The target is UPF0235 protein K1000chlam4_01067 from Chlamydiota.

Target sequence: MLRQTDQGIILSIKVIPKASQNKIVGWEEEFLKIRVAAPPDKGAANRELIRFLARELEIPQREVIILKGETSRKKEILLPTYIAQKIP

Starting minibinder sequence: QLLKVMREMYKFLEENVPDVGLALVLEPDGTLRVVLRNDGANVYSKEVKVSRKEYERIVLRLFEEFKKEAERKGEITAEDVKEIVKRIIESR

A model of the two together, with the target as the first chain:
Amino acid sequence: MLRQTDQGIILSIKVIPKASQNKIVGWEEEFLKIRVAAPPDKGAANRELIRFLARELEIPQREVIILKGETSRKKEILLPTYIAQKIP
Amino acid sequence: QLLKVMREMYKFLEENVPDVGLALVLEPDGTLRVVLRNDGANVYSKEVKVSRKEYERIVLRLFEEFKKEAERKGEITAEDVKEIVKRIIESR
Repeated sequence: MLRQTDQGIILSIKVIPKASQNKIVGWEEEFLKIRVAAPPDKGAANRELIRFLARELEIPQREVIILKGETSRKKEILLPTYIAQKIP
Repeated sequence: QLLKVMREMYKFLEENVPDVGLALVLEPDGTLRVVLRNDGANVYSKEVKVSRKEYERIVLRLFEEFKKEAERKGEITAEDVKEIVKRIIESR
């Protein structure tokens, strides 16, 4: 699910940790499923998620902000409005 | 207008404190979601109930304090940003 806010868009995701590679899997209802190639350690997985999304969307890592679910597989991510069309 | 101030504030942070990311997201129910990210980790996170007017005042005040700190010290650090954000959010 994508939502507009004054600061940007909020993307609801579901993280699948311990993957062999980083991959945007696809939508499952309101969640975009993303495989993350990192151990389930929350610091490592979150850093790899941010790095992966920043690279895929061609934005600086500082513009990828976990708003909710820092310790959960279900997260809300704040992203700049101008990349909305890049979300599959 | 508020969006112009927010854009200028985020540009200021990008130019002066590039390692931080600041989210100030007001939800329809009046919940302001505040997240400060530094170098890959969230270093401050708070949800507070505010009116639209309070949200606008908070944004304006934050930007004023960031500029004031940078002017006073000749620089502004990620820790300065965190302390200013925490102070303004928690003392509103």

All structures and binding outcomes described here are computed predictions, not experimental measurements.

## Mutant 1: K53E

The swap K53E reverses a charge in the binder's second helix, where K53 has no stable contact with the target. The binder with K53E is predicted to match the parent sequence, which is retained. E53 likewise finds no partner, which probably explains the tolerance. Elsewhere, binder R37 loses its contact with target I50 at no evident cost.

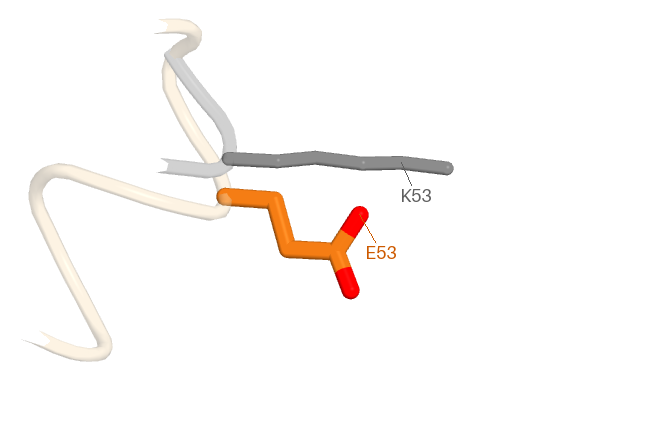
The K53E site, with no target residue near enough to draw; in close-ups the old side chain is gray, the new one orange and target residues blue. Throughout, dashed lines are the polar contacts of just the one model drawn; the text follows the consensus of the predictions, so the two can differ.

## Mutant 2: V25W

V25, in the binder's first strand, rests against T5, L67 and L78 on the target's strands, and V25W replaces it with the largest aromatic side chain. In this variant, predicted recognition of the target is far poorer than in the parent sequence, and the swap is discarded. The model cannot place the binder with confidence. A largely hydrophobic patch that accommodates valine probably lacks room for an indole ring.

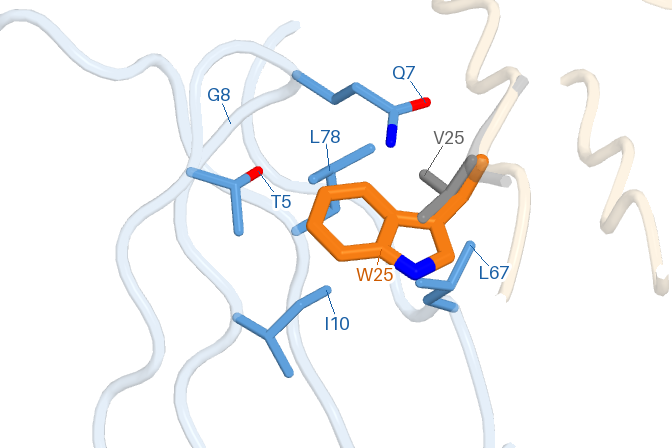
The V25W swap beside target T5, Q7, G8, I10, L67 and L78.

## Mutant 3: R7K

R7K exchanges one basic residue for another in the binder's first helix, where R7 makes no lasting contact with the target. Computed binding by the R7K variant resembles that of the parent sequence, which stays in place. K7 also remains clear of the target, as might be expected of a conservative change outside the interface.

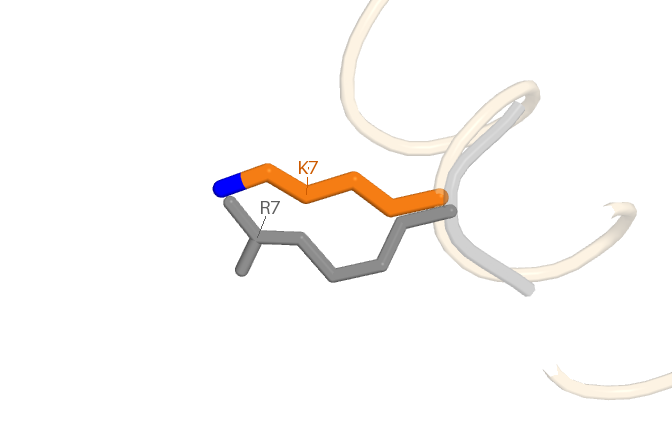
The R7K site, with no target residue close enough to be shown.

## Mutant 4: E27R

E27, in the binder's first strand, forms a salt bridge with target R3, and E27R reverses its charge. Put simply, the swap is predicted to make this binder stick to the target far less tightly, and it is dropped. No reliable bound arrangement emerges. The likely cause is that an attractive pair gives way to two arginines that repel each other.

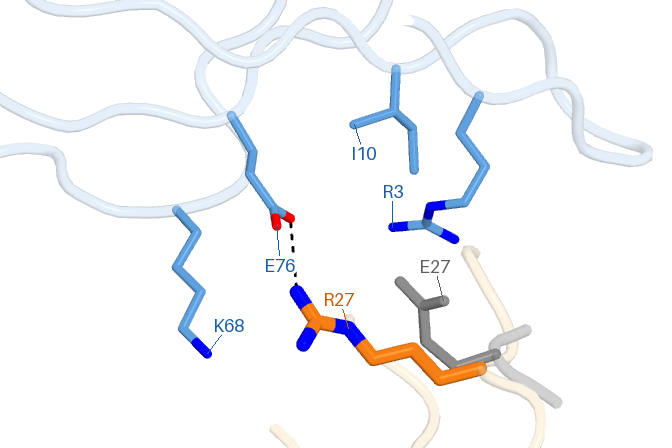
The E27R swap with target R3, I10, K68 and E76.

## Mutant 5: Y55W

Y55W enlarges an aromatic residue in the binder's second helix that only grazes target D6. The binder with Y55W performs about as well as the parent sequence in the prediction and is not adopted. W55 has no persistent target contact. Binder L3 and M6 lose their contacts with target D6 and Q7, respectively, while binder R37 settles against target R62 and hydrogen-bonds to its backbone. These shifts may offset one another.

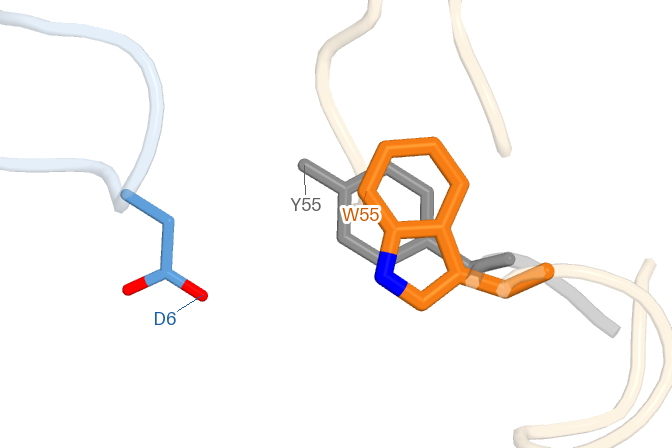
The Y55W swap near target D6.

## Mutant 6: V25L

V25L lengthens by one carbon the binder side chain that meets target T5, L67 and L78. In the V25L variant, modelled recognition is poorer than in the parent sequence, so valine stays. The placement of the binder is again uncertain, although the penalty is smaller than with tryptophan. Since leucine is also hydrophobic, the two swaps suggest that this site selects for size and shape. Valine's β-branching, which suits a strand, may also contribute.

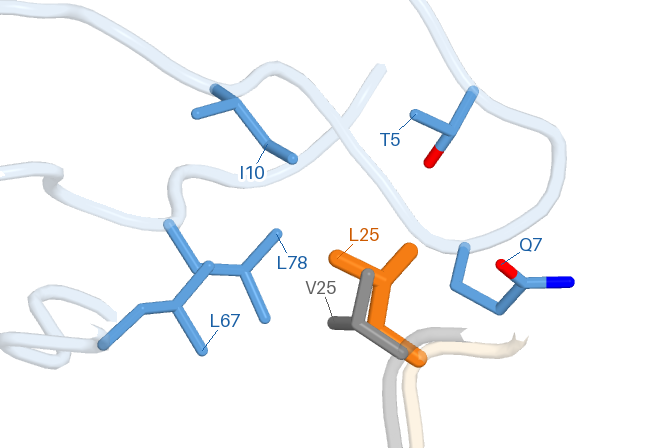
The V25L swap among target T5, Q7, I10, L67 and L78.

## Mutant 7: E14D

E14, in the binder's first helix, lies against target R62 and forms a salt bridge with it, but is also near the like charge of target E63. E14D shortens the side chain. Predicted binding by this variant is similar to that of the parent sequence, which is kept. D14 preserves both interactions with R62 and is no longer close to E63, but any relief from repulsion is apparently too small to matter.

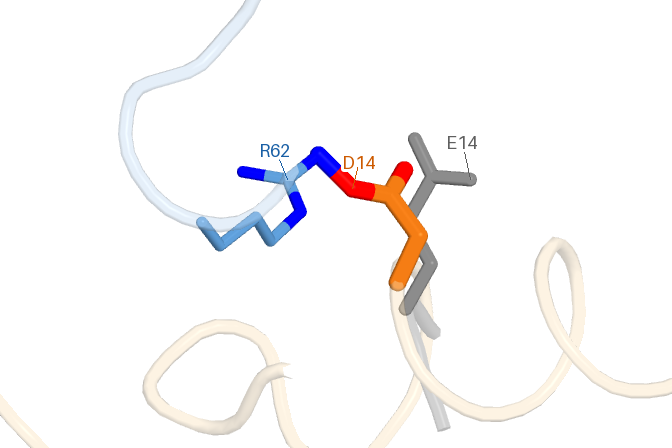
The E14D swap next to target R62.

## Mutant 8: G21S

G21S adds a small polar side chain in the binder's first strand, where glycine makes only glancing contact with target R62 and I65. The swap is expected to leave the binder sticking much as before and is not carried forward. S21 hydrogen-bonds to the backbone of R62 and touches I65, while binder R37 trades target I50 for I65 and a salt bridge with target E70. However, binder V35 loses I65, and binder N42 loses its hydrogen bond to the backbone of target I66. The new contacts seem merely to replace the old.

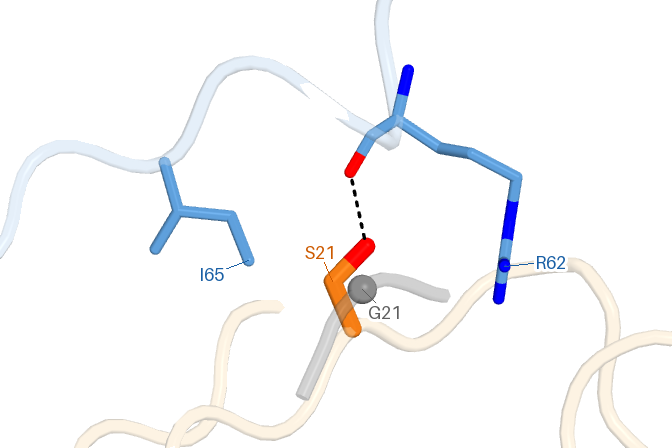
The G21S swap with target R62 and I65.

## Mutant 9: R52E

R52, in the binder's second helix, forms a salt bridge with D6 in a target loop, and R52E makes it acidic. The binder with R52E is predicted to underperform the parent sequence and is set aside. Its position on the target cannot be assigned with confidence. Glutamate would face another carboxylate, so the result suggests that D6 favors a positive partner here.

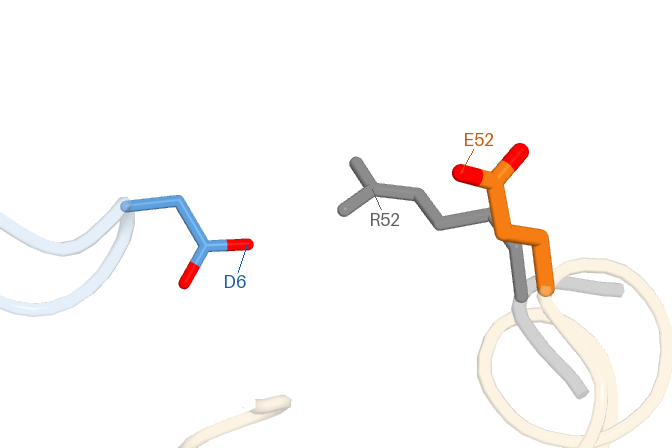
The R52E swap opposite target D6.

## Mutant 10: E27A

E27A trims the binder's salt-bridge partner for target R3 to a methyl group. In this variant, computed recognition is poorer than in the parent sequence, and E27 is retained. The model gives no dependable complex. Alanine introduces no repulsion, so the salt bridge itself appears to be valuable, and the larger penalty for arginine is consistent with repulsion adding to its loss.

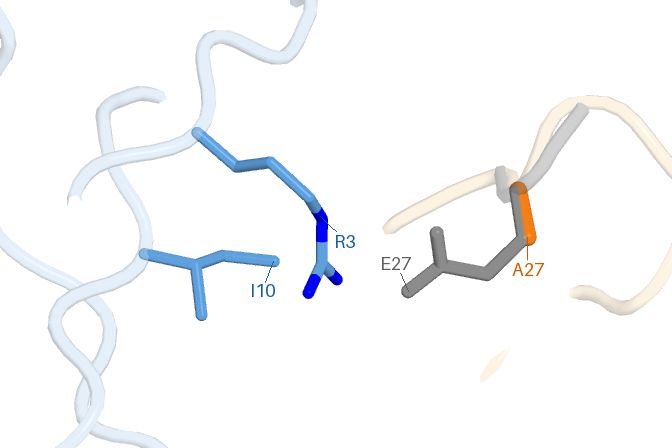
The E27A swap near target R3 and I10.

## Mutant 11: Y10K

Y10, in the binder's first helix, leans on target Q7 and hydrogen-bonds to it. Y10K replaces the ring with a flexible, positively charged chain. Predicted binding by the Y10K variant surpasses that of the parent sequence, and this mutant becomes the new parent. K10 gives up Q7 and forms a salt bridge with E63 in a target helix. Supplying that acidic residue with a countercharge is probably worth more than the tyrosine's contacts.

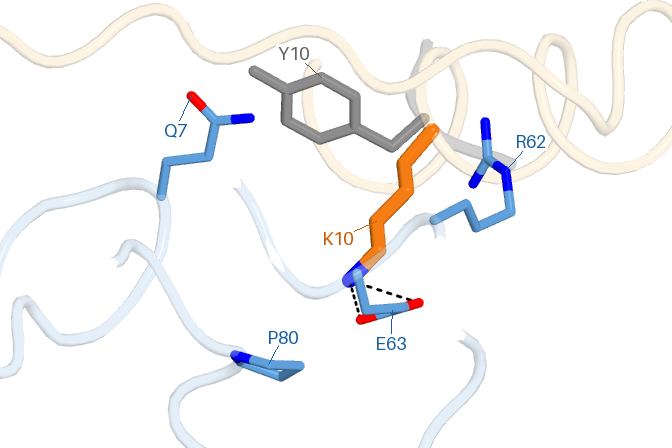
The Y10K swap with target Q7, R62, E63 and P80.

## Mutant 12: E14A

With K10 present, binder E14 still touches target R62 and sits near target E63, but no longer shows a salt bridge with R62. E14A removes its charge. The swap is predicted to make the binder stick more tightly and joins Y10K in the parent sequence. A14 keeps the contact with R62 without placing a negative charge near E63, and alanine also favors helices. Removing an acid that has lost its partner may therefore help, whereas the earlier E14D kept both the charge and the salt bridge.

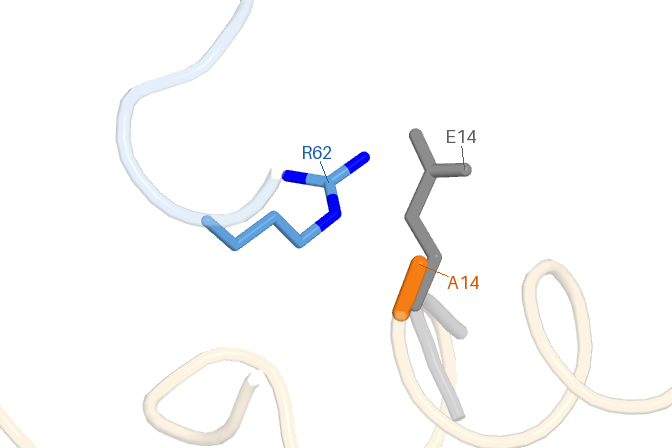
The E14A swap beside target R62.

## Mutant 13: L3H

L3, early in the binder's first helix, rests on target D6, and L3H puts a polar ring in its place. The binder with L3H matches the parent sequence in predicted binding, and leucine is kept. H3 only brushes D6, which suggests that close contact from this position contributes little.

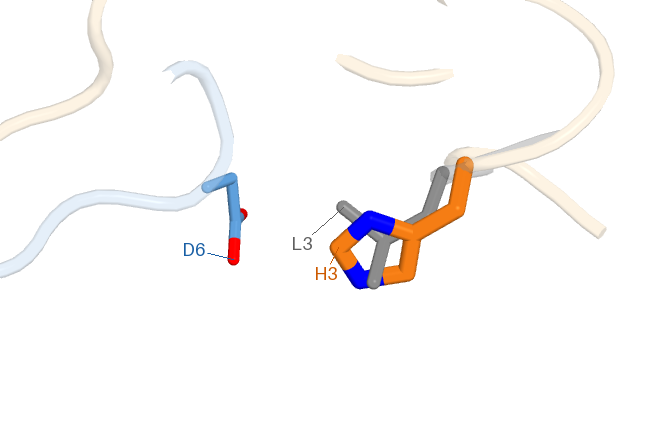
The L3H swap near target D6.

## Mutant 14: V35T+R52P

V35, in the binder's second strand, lies against target I65 and L67, while binder R52 pairs with target D6. In the V35T+R52P variant, modelled recognition is far poorer than in the parent sequence, and neither swap is kept. The bound arrangement is too uncertain to interpret. Threonine would bring a hydroxyl group to a hydrophobic surface, and proline would remove the salt bridge and could distort the second helix. Either could be responsible, since neither swap is tested alone.

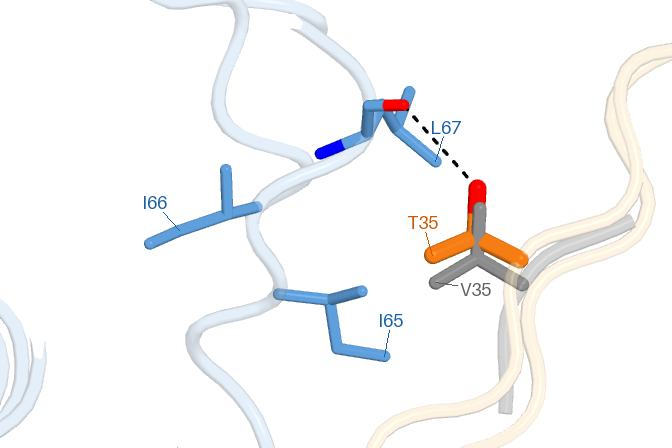
The V35T swap of this mutant, with target I65, I66 and L67.

## Mutant 15: L3K

L3K offers a positive charge where the binder's leucine touches target D6. Computed binding by this variant resembles that of the parent sequence, which remains unchanged. K3 makes only marginal contact with D6 and forms no salt bridge. Together with L3H, this points to a tolerant position and suggests that a nearby opposite charge is of little use unless the geometry allows pairing.

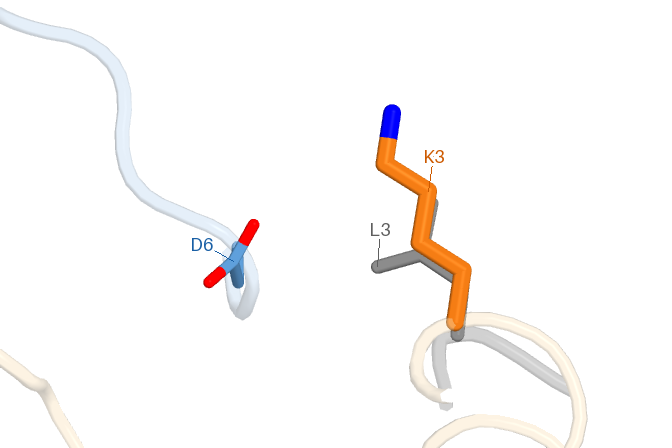
The L3K swap near target D6.

## Mutant 16: L2F+R33L

L2, in the binder's first helix, scarcely reaches target D6. R33, in its second strand, touches target L67 and forms a salt bridge with target E76, but lies near the like charge of target R3. Together, L2F+R33L are predicted to make the binder stick more tightly, and both enter the parent sequence.

F2 now rests on D6, and L33 lies against target K68. Fuller contact from the ring and relief of repulsion from R3 are both plausible causes, but their contributions cannot be separated. The gain comes despite the lost salt bridge and a new proximity between the acids of binder E27 and target E76. Binder A14 also loses contact with target R62, and binder N42 loses a backbone hydrogen bond to target E70.

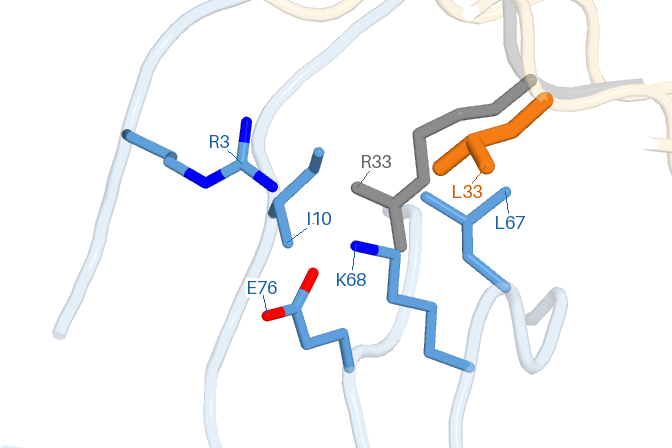
The R33L swap of this mutant, with target R3, I10, L67, K68 and E76.

## Mutant 17: N42L

N42, in the binder's third strand, hydrogen-bonds to the backbone of target I66 and touches target E70. N42L substitutes a nonpolar side chain of similar size. The binder with N42L is predicted to outbind the parent sequence and takes its place.

L42 keeps the contact with E70 but cannot make the side-chain hydrogen bond. Elsewhere, binder K10, A14 and R37 come to rest against target E63, R62 and I65, respectively, and R37 releases a hydrogen bond to the backbone of target Q61. The local contacts alone do not explain the gain, which may reflect closer seating across the interface.

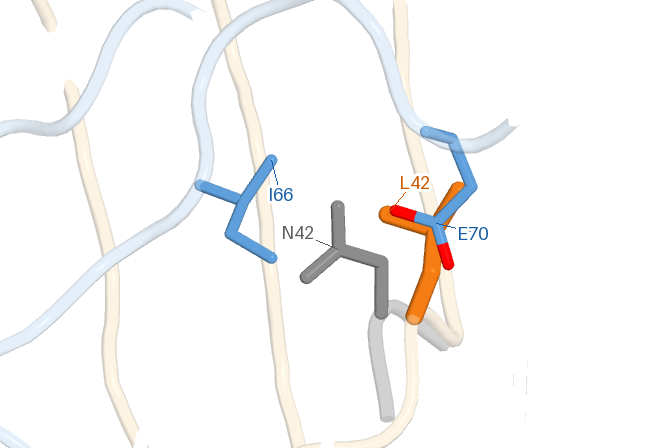
The N42L swap with target I66 and E70.

## Mutant 18: A23Q

A23, in the binder's first strand, sits against target I65, and A23Q introduces a longer, polar side chain. In this variant, predicted recognition is poorer than in the parent sequence, so alanine is retained.

Q23 reaches both I65 and L67 of the target, but the binder shifts. Binder K10, V25 and E27 gain contacts with target Q7 or I10, while binder F2, K10 and A14 no longer rest against target D6, E63 and R62, respectively. Glutamine is probably too large and polar for this hydrophobic site and unseats the first helix.

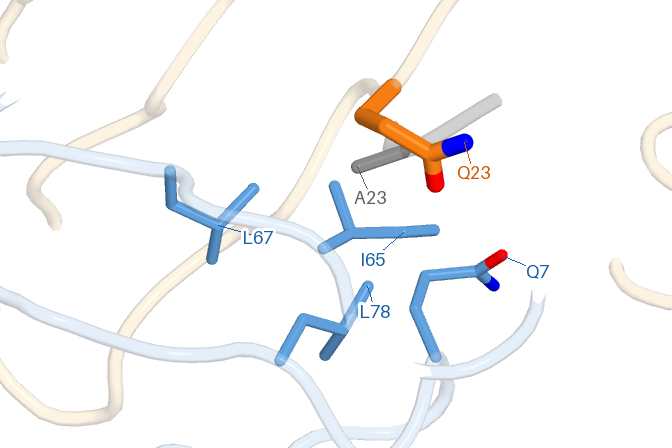
The A23Q swap among target Q7, I65, L67 and L78.

## The resulting design

The best design carries L2F+Y10K+E14A+R33L+N42L. It is predicted to bind far better than the starting design, and its interface is modelled with confidence.

Final sequence: QFLKVMREMKKFLAENVPDVGLALVLEPDGTLLVVLRNDGALVYSKEVKVSRKEYERIVLRLFEEFKKEAERKGEITAEDVKEIVKRIIESR

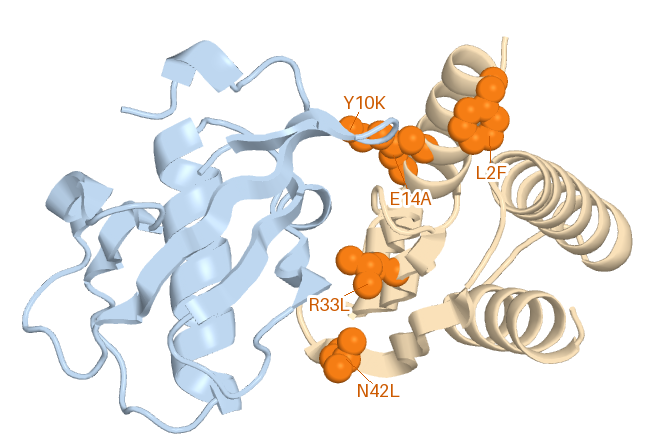
The final complex, with the target in pale blue, the binder in pale orange and side chains that differ from the start as orange spheres.

## What the target asks of a binder

The predictions favor compact nonpolar residues against the target's strands: binder A23 on I65, V25 on T5, L67 and L78, and V35 on I65 and L67. The evidence is direct for positions 23 and 25, but V35 is changed only alongside another swap. Beside this core, binder L22 and L24 make backbone hydrogen bonds to target Q7, which binder M6 also touches.

Around the core, the predictions favor complementary charges: an acid at binder position 27 for target R3, lysine at 10 for target E63, and arginine at 52 for target D6. Binder R37 also pairs with target E70 in the final model, although it is never varied. Uncharged residues are preferred at binder position 14, where alanine meets target R62 once K10 is present, and at 42, where leucine meets target E70. Binder F2 and L33, against target D6 and K68, are supported only as a pair.

Binder positions 3, 7, 21, 53 and 55 tolerate the swaps tried without predicted benefit. The changes to avoid, according to the predictions, are larger side chains at 23 or 25, loss or reversal of the charge at 27, an acid at 52, and the combination V35T+R52P.